# Fitting a nanobody to a tetratricopeptide repeat protein

The binder, a nanobody, covers a mostly helical surface on a tetratricopeptide repeat protein from Actinomycetes. Small and hydrophobic residues lie there among basic side chains, beside an acidic loop. All structures and binding outcomes here are computed, not measured.

Target sequence: MPLLKKVLTDRVRLLGDEHPDTLTSRANLAAAYWQAGRTNDAIPLLKKVLTDRVRLLGDEHPNTLTSRANLAAAYWQAGRTNDAITLLKKVLTDRVRLLGDEHPDTVAAARVLGVWRAAA

Starting binder: QVQLVESGGGLVQAGGSLRLSCAASRSNFRITLWGWYRQAPGKQRELVADIFSSGTTNYADSVKGRFTIARDNAKNTAYLQMNSLKPEDTAVYYCNADNLRSRNGNLWGQGTQVTVSS

Modelled complex:
Amino acid sequence: MPLLKKVLTDRVRLLGDEHPDTLTSRANLAAAYWQAGRTNDAIPLLKKVLTDRVRLLGDEHPNTLTSRANLAAAYWQAGRTNDAITLLKKVLTDRVRLLGDEHPDTVAAARVLGVWRAAA
Amino acid sequence: QVQLVESGGGLVQAGGSLRLSCAASRSNFRITLWGWYRQAPGKQRELVADIFSSGTTNYADSVKGRFTIARDNAKNTAYLQMNSLKPEDTAVYYCNADNLRSRNGNLWGQGTQVTVSS
Repeated sequence: MPLLKKVLTDRVRLLGDEHPDTLTSRANLAAAYWQAGRTNDAIPLLKKVLTDRVRLLGDEHPNTLTSRANLAAAYWQAGRTNDAITLLKKVLTDRVRLLGDEHPDTVAAARVLGVWRAAA
Repeated sequence: QVQLVESGGGLVQAGGSLRLSCAASRSNFRITLWGWYRQAPGKQRELVADIFSSGTTNYADSVKGRFTIARDNAKNTAYLQMNSLKPEDTAVYYCNADNLRSRNGNLWGQGTQVTVSS
């Protein structure tokens, strides 16, 4: 965790808040928080990354879809099941249209969504 | 509207076999992903197996090597062959079908009971 925080801080200073490498570092720090069960720390970082990627790359860019899926997973862990399902359904809808039904990323989203709907 | 009709559940002794079937009521409803889920008393519903239209499958670790999912696209039907059944497999089994595209394209069956006695 401390190394990921330092990398993010350094990249913000050296590259700027919205540089692609800075966004990747913020996403990596969020993933580390999420894996540690620190959902309250992860969600704000994931929301910022998603917001910036929508603006810089567009709503349907693969990195934007990944960011939306990661935020959905964090909402699921936080017990925000309706928010999680809504976000992941949008990811699935876009991946079906852009990549097709059988693309590995489409398959992964469909399987996770199926499991979440079964549990909710 | 499309409905899923499950069959093949019942009582079986440990070590035995059952074959579950799930048929969509309309042959023109395209299903991309079939899934079988199960719910034991006091537990959450869990994925058992799924199969895509390509034939690509996925299995829960607890059933690998014992259960086989299959689909017949002409009949718009999915099957779950359950071999070497254990008391731990006792649950209500639900089929799930998703065409991935329609707003109402995700469907659940009503469930069929599988009971495995010692």

Numbering runs sequentially along each chain, without an antibody scheme. All changes are in the binder, and each variant is built on and compared with the best design so far.

## 1. F52W, L100I, R101T, N106H

In CDR2, Phe52 rests against target Glu102, Val107 and Arg111. In CDR3, Leu100 touches target Val96 and Ala110, Arg101 forms a salt bridge with target Asp101, and Asn106 meets target Arg117. The variant ranks far lower than the start. No reliable complex emerges, and no single change can be blamed.

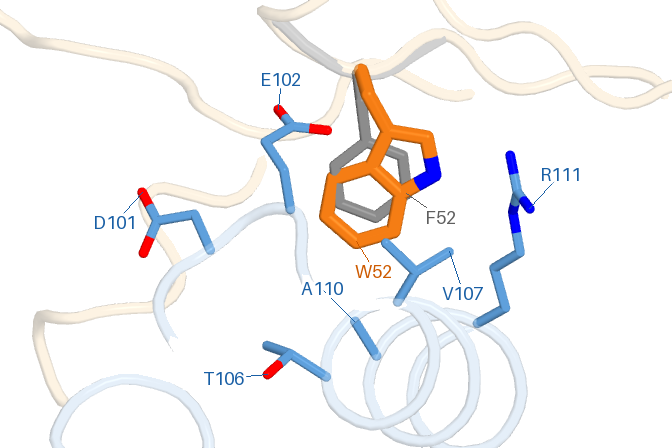
F52W overlaid on the earlier pose near target Glu102, Val107 and Arg111, with the old side chain gray, the new orange and target residues blue. Dashes in these pictures mark polar contacts in a single prediction; the text goes by what most predictions agree on, which may be fewer bonds.

## 2. T32L, D50W, F52H, R101H

Thr32 in CDR1 and Arg101 both engage target Asp101, while Asp50 pairs with target Arg111, which Phe52 also touches. Predicted binding is far weaker. The binder cannot be placed with confidence, possibly because several polar contacts are disturbed together.

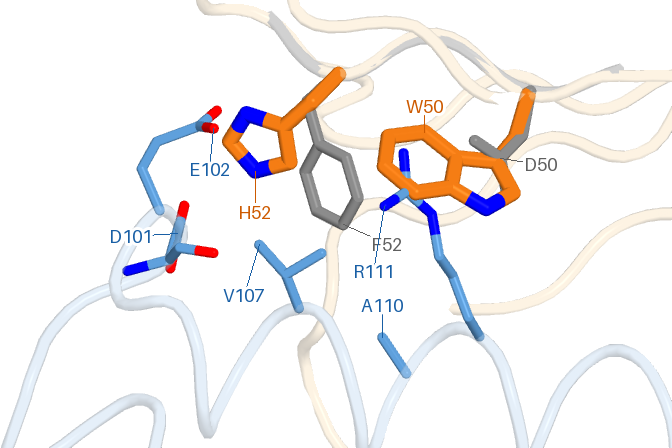
F52H and D50W overlaid on the earlier pose near target Val107 and Arg111.

## 3. S54R, L100I, R101V, N106Y

Ser54 hydrogen-bonds to target Glu102, and the CDR3 residues contact target Val96, Asp101, Ala110 and Arg117. This combination underperforms heavily in silico. Its pose is uncertain, leaving the cause open.

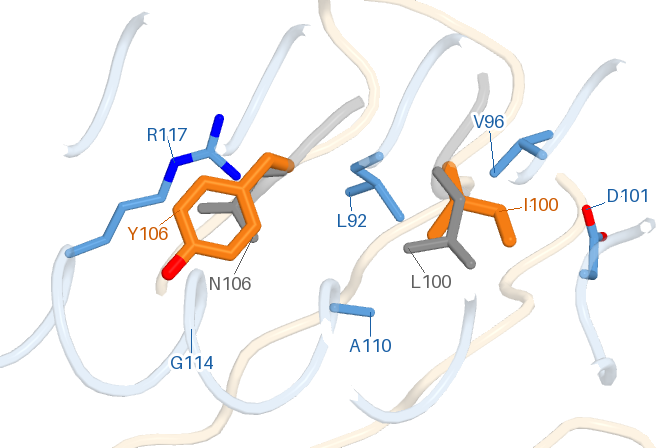
L100I and N106Y overlaid on the earlier pose near target Val96 and Arg117.

## 4. F52Y

Phe52, lying against target Glu102, Val107 and Arg111, gains a hydroxyl. The variant ranks higher and becomes the best design so far. Tyr52 touches target Asp101, Glu102 and Val107 and hydrogen-bonds to the Asp101 backbone, while binder Leu33 reaches target Arg111. These gains seem to outweigh the loss of Ser54's hydrogen bonds to target Glu102.

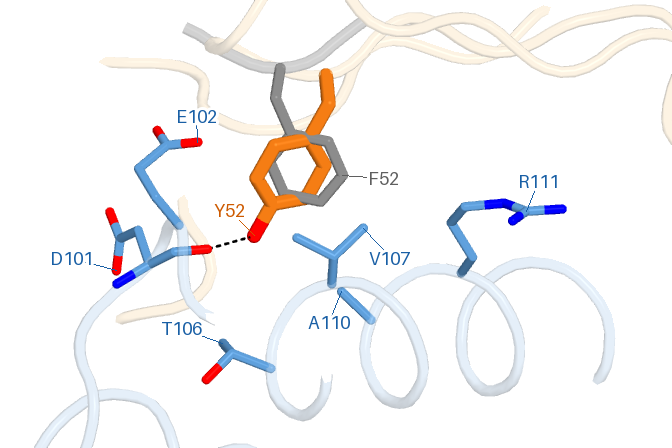
F52Y beside target Asp101, Glu102 and Val107.

## 5. Y52L

Leucine replaces Tyr52, which bonds to the backbone of target Asp101. The variant is predicted to bind more weakly. Leu52 still touches target Glu102 and Val107, and binder Ser54 recovers its bonds, but in this pose that apparently cannot replace the tyrosine's backbone contact.

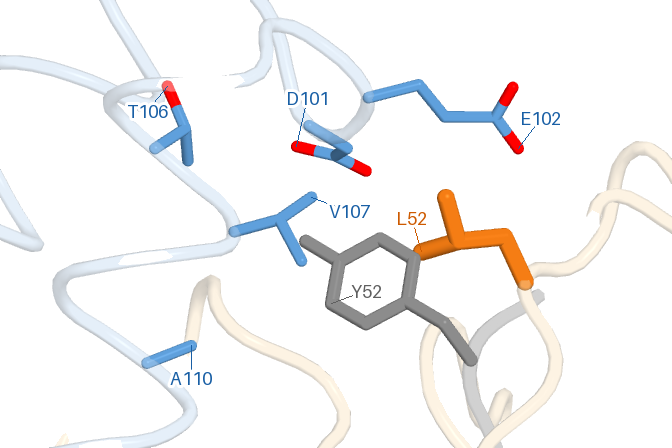
Y52L beside target Asp101, Glu102 and Val107.

## 6. D50Y, S54N, N58W, R101Y

Asp50 and Arg101 form salt bridges with target Arg111 and Asp101; Ser54 and Asn58 only graze the target. The ranking falls sharply. No dependable pose remains, perhaps because bulky rings replace the paired charges.

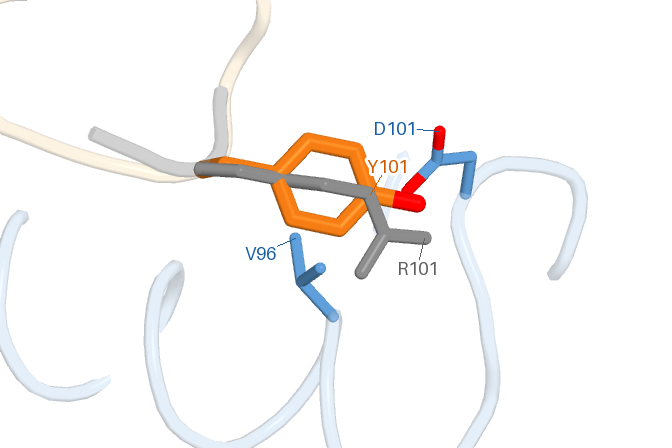
R101Y overlaid on the earlier pose near target Val96 and Asp101.

## 7. D50Q, S53K

Asp50 pairs with target Arg111, and Ser53 hydrogen-bonds to target Glu102. This variant ranks lower. The binder shifts, with Gln50 bonding to the backbone of target Ala110 and Lys53 finding no lasting partner. The new contacts may not repay the lost salt bridge and serine bond.

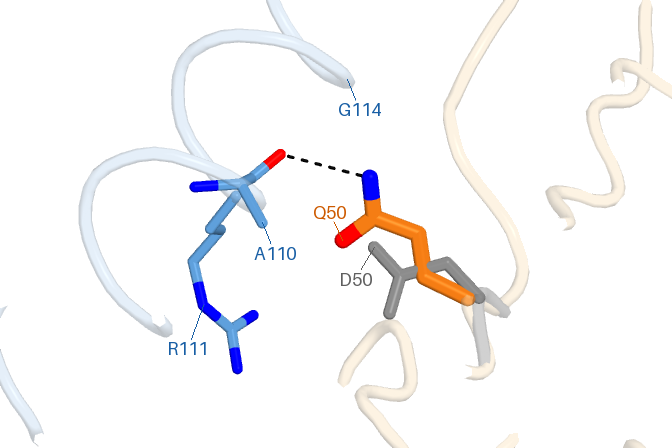
D50Q near target Ala110 and Arg111, with the old binder overlaid on the new pose.

## 8. R103P

Arg103 in CDR3 has no consistent contact with the target. With proline there, predicted binding is far weaker. The pose is unresolved and lost contacts offer no explanation, though proline may distort the loop by restricting its backbone.

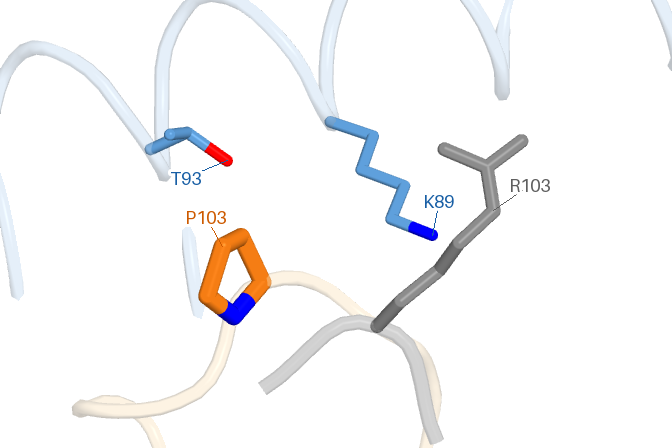
R103P overlaid on the earlier pose near target Lys89 and Thr93.

## 9. T32Y

Thr32 sits against target Asp101. Tyrosine underperforms by a wide margin in silico. No convincing complex forms, suggesting that the ring does not fit the current arrangement.

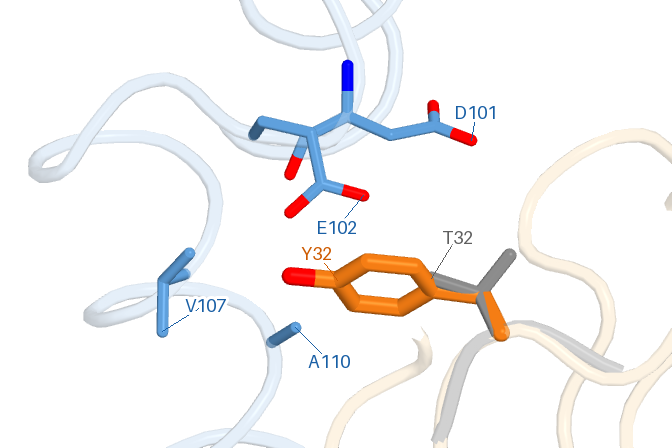
T32Y overlaid on the earlier pose near target Asp101 and Glu102.

## 10. L100V

Leu100 makes hydrophobic contact with target Val96 and Ala110. The valine variant ranks far lower. Its placement is unreliable; a shorter side chain that branches near the backbone may fill this patch poorly.

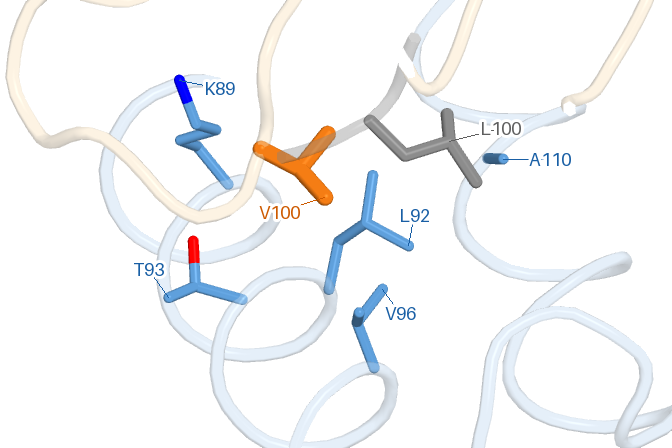
L100V near target Leu92, Val96 and Ala110.

## 11. T32Y, S102D

Thr32 touches target Asp101, while Ser102 has no regular partner. The pair is predicted to bind much more weakly. The pose is again undetermined, and since T32Y alone does the same, the effect of S102D is unknown.

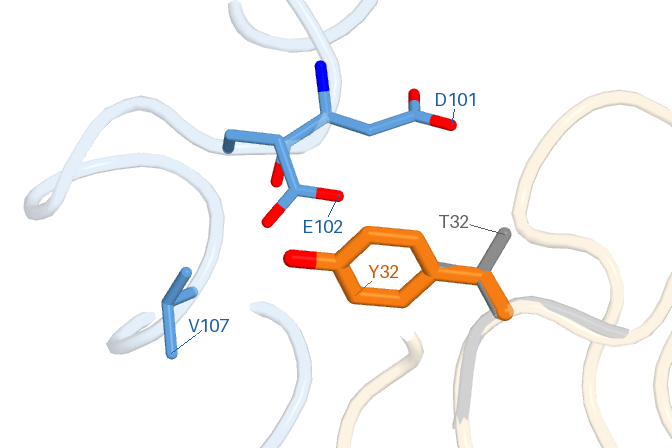
T32Y overlaid on the earlier pose near target Asp101, Glu102 and Val107.

## 12. D50Q, Y52L

Asp50 holds the salt bridge to target Arg111, and Tyr52 the bond to the target's Asp101 backbone. Together the changes outperform the best design so far in silico, and both carry forward.

The binder shifts. Gln50 bonds to the backbone of target Ala110 and Arg111, and Leu52 leans on target Asp101. In the framework, Arg45 gains bonds to the backbone of target Arg117 and Ala118, and Leu47 meets target Gly114. Because Y52L alone and D50Q with S53K each rank lower, the changes appear interdependent: the smaller leucine may suit the pose that glutamine favors.

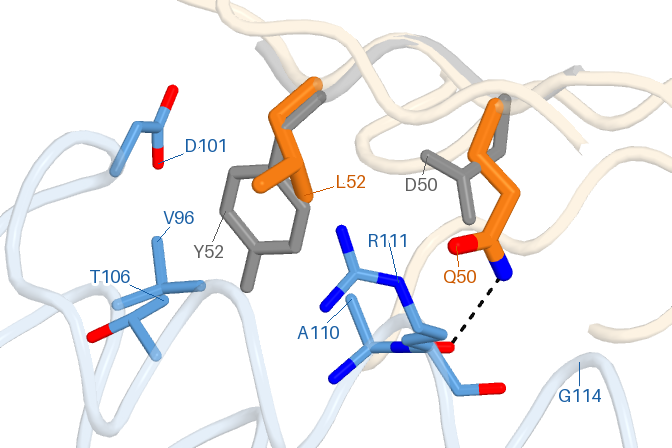
Y52L and D50Q near target Asp101, Ala110 and Arg111, with the old binder overlaid on the new pose.

## 13. N28T, T32Y, S53K, N106E

Asn28 and Thr32 lack stable contacts in this pose, Ser53 bonds through its backbone to target Asp101, and Asn106 touches target Arg117. The variant is predicted to bind more tightly and becomes the best design so far.

Glu106 adds a salt bridge to target Arg117. Tyr32 lies against target Val96 and hydrogen-bonds to target Asp101, so the shifted pose seems to make room for it. Lys53 keeps the backbone bond, and Thr28 stays unengaged. Tyr32 and Glu106 are plausible contributors, but neither is isolated here.

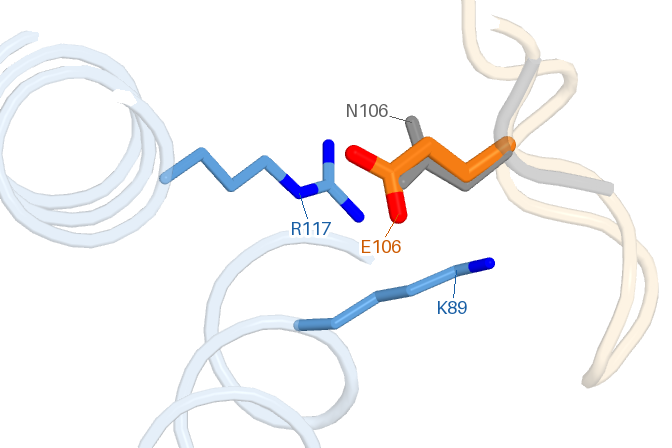
N106E beside target Lys89 and Arg117.

## 14. G105S, E106D

Gly105 brushes target Lys89, and Glu106 pairs with target Arg117. The ranking is essentially unchanged, and neither change is kept. Ser105 remains peripheral and Asp106 preserves the salt bridge, suggesting that either acid serves.

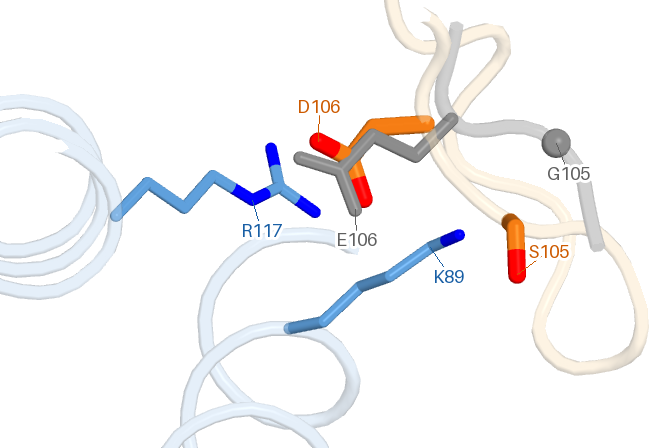
E106D and G105S beside target Lys89 and Arg117.

## 15. S54D

Ser54 bonds to target Asp101 through both side chain and backbone. Aspartate performs about equally in silico and is not adopted. It keeps the backbone bond but puts negative charge near target Asp101 and Glu102. The contacts do not explain this tolerance.

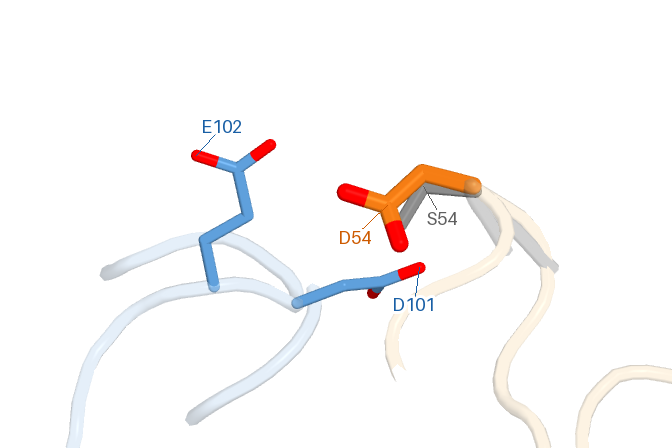
S54D beside target Asp101 and Glu102.

## 16. L33K, Y59S, L100K, E106D

Leu33 skims target Leu92 and Leu113, and Leu100 nestles against target Lys89, Leu92 and Val96. Tyr59's backbone bonds to target Arg111, and Glu106 pairs with target Arg117. The variant ranks far lower. It has no trustworthy pose, possibly because lysines bring charge to a largely hydrophobic patch.

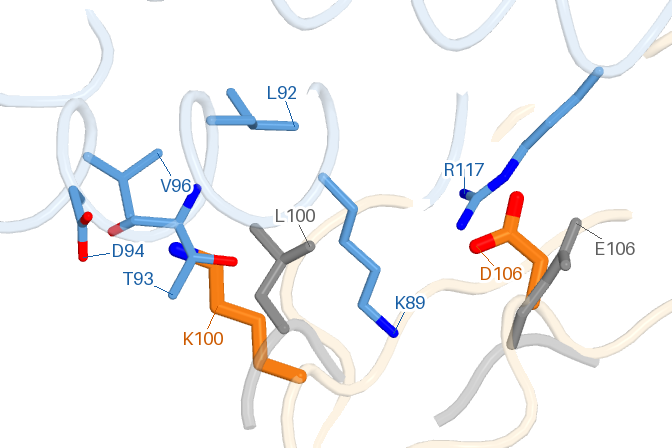
L100K and E106D overlaid on the earlier pose near target Lys89, Leu92, Val96 and Arg117.

## 17. L52I, Y59M, G105T, E106Y

Leu52 touches target Asp101, Tyr59 bonds to target Arg111, Gly105 grazes target Lys89, and Glu106 pairs with target Arg117. Predicted binding weakens. Ile52 keeps its contact and Thr105 bonds to target Lys89, but Met59 loses the backbone bond and Tyr106 the salt bridge. Either loss could contribute.

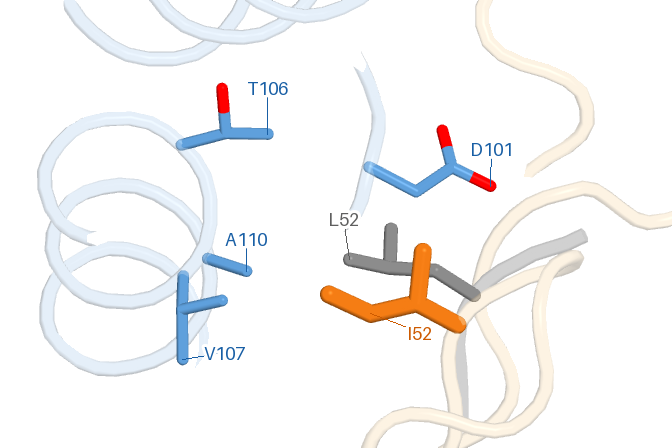
L52I near target Asp101, Val107 and Ala110.

## What the predictions favor

Variant 13 is the best overall and ranks far higher than the start, with a confidently predicted interface. It carries N28T, T32Y, D50Q, F52L, S53K and N106E.

Final binder: QVQLVESGGGLVQAGGSLRLSCAASRSTFRIYLWGWYRQAPGKQRELVAQILKSGTTNYADSVKGRFTIARDNAKNTAYLQMNSLKPEDTAVYYCNADNLRSRNGELWGQGTQVTVSS

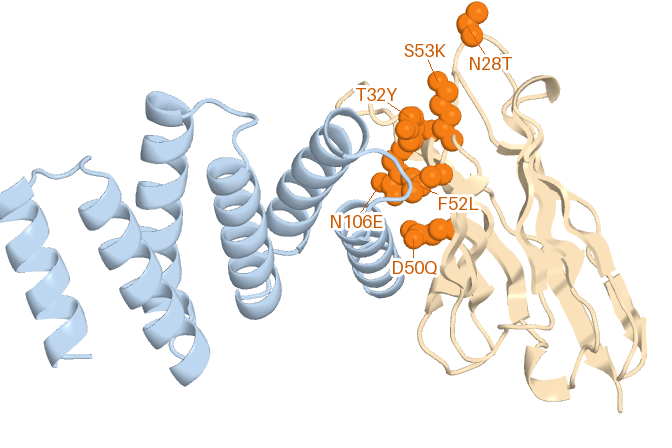
The final complex, with the target pale blue, the binder pale orange and side chains that differ from the start as orange spheres.

The predictions favor leucine at binder position 100 against target Leu92 and Val96, and acids at 98 and 106 facing target Lys89 and Arg117. They favor Gln50, bonding to the target's helical backbone, in combination with Leu52. In that pose, binder Tyr32 and the backbone at 53 and 54 hydrogen-bond to target Asp101, with serine or aspartate tolerated at 54. Framework residues Tyr37, Arg45, Leu47 and Trp108 cover target Gly114, Arg117 and Ala118.

The predictions disfavor valine at binder position 100 and proline at 103. Less certainly, they argue against lysines at the hydrophobic patch and against losing the acid at 106. Tyr32 and Leu52 each rank lower when introduced alone, so they appear to need the shifted pose that accompanies Gln50.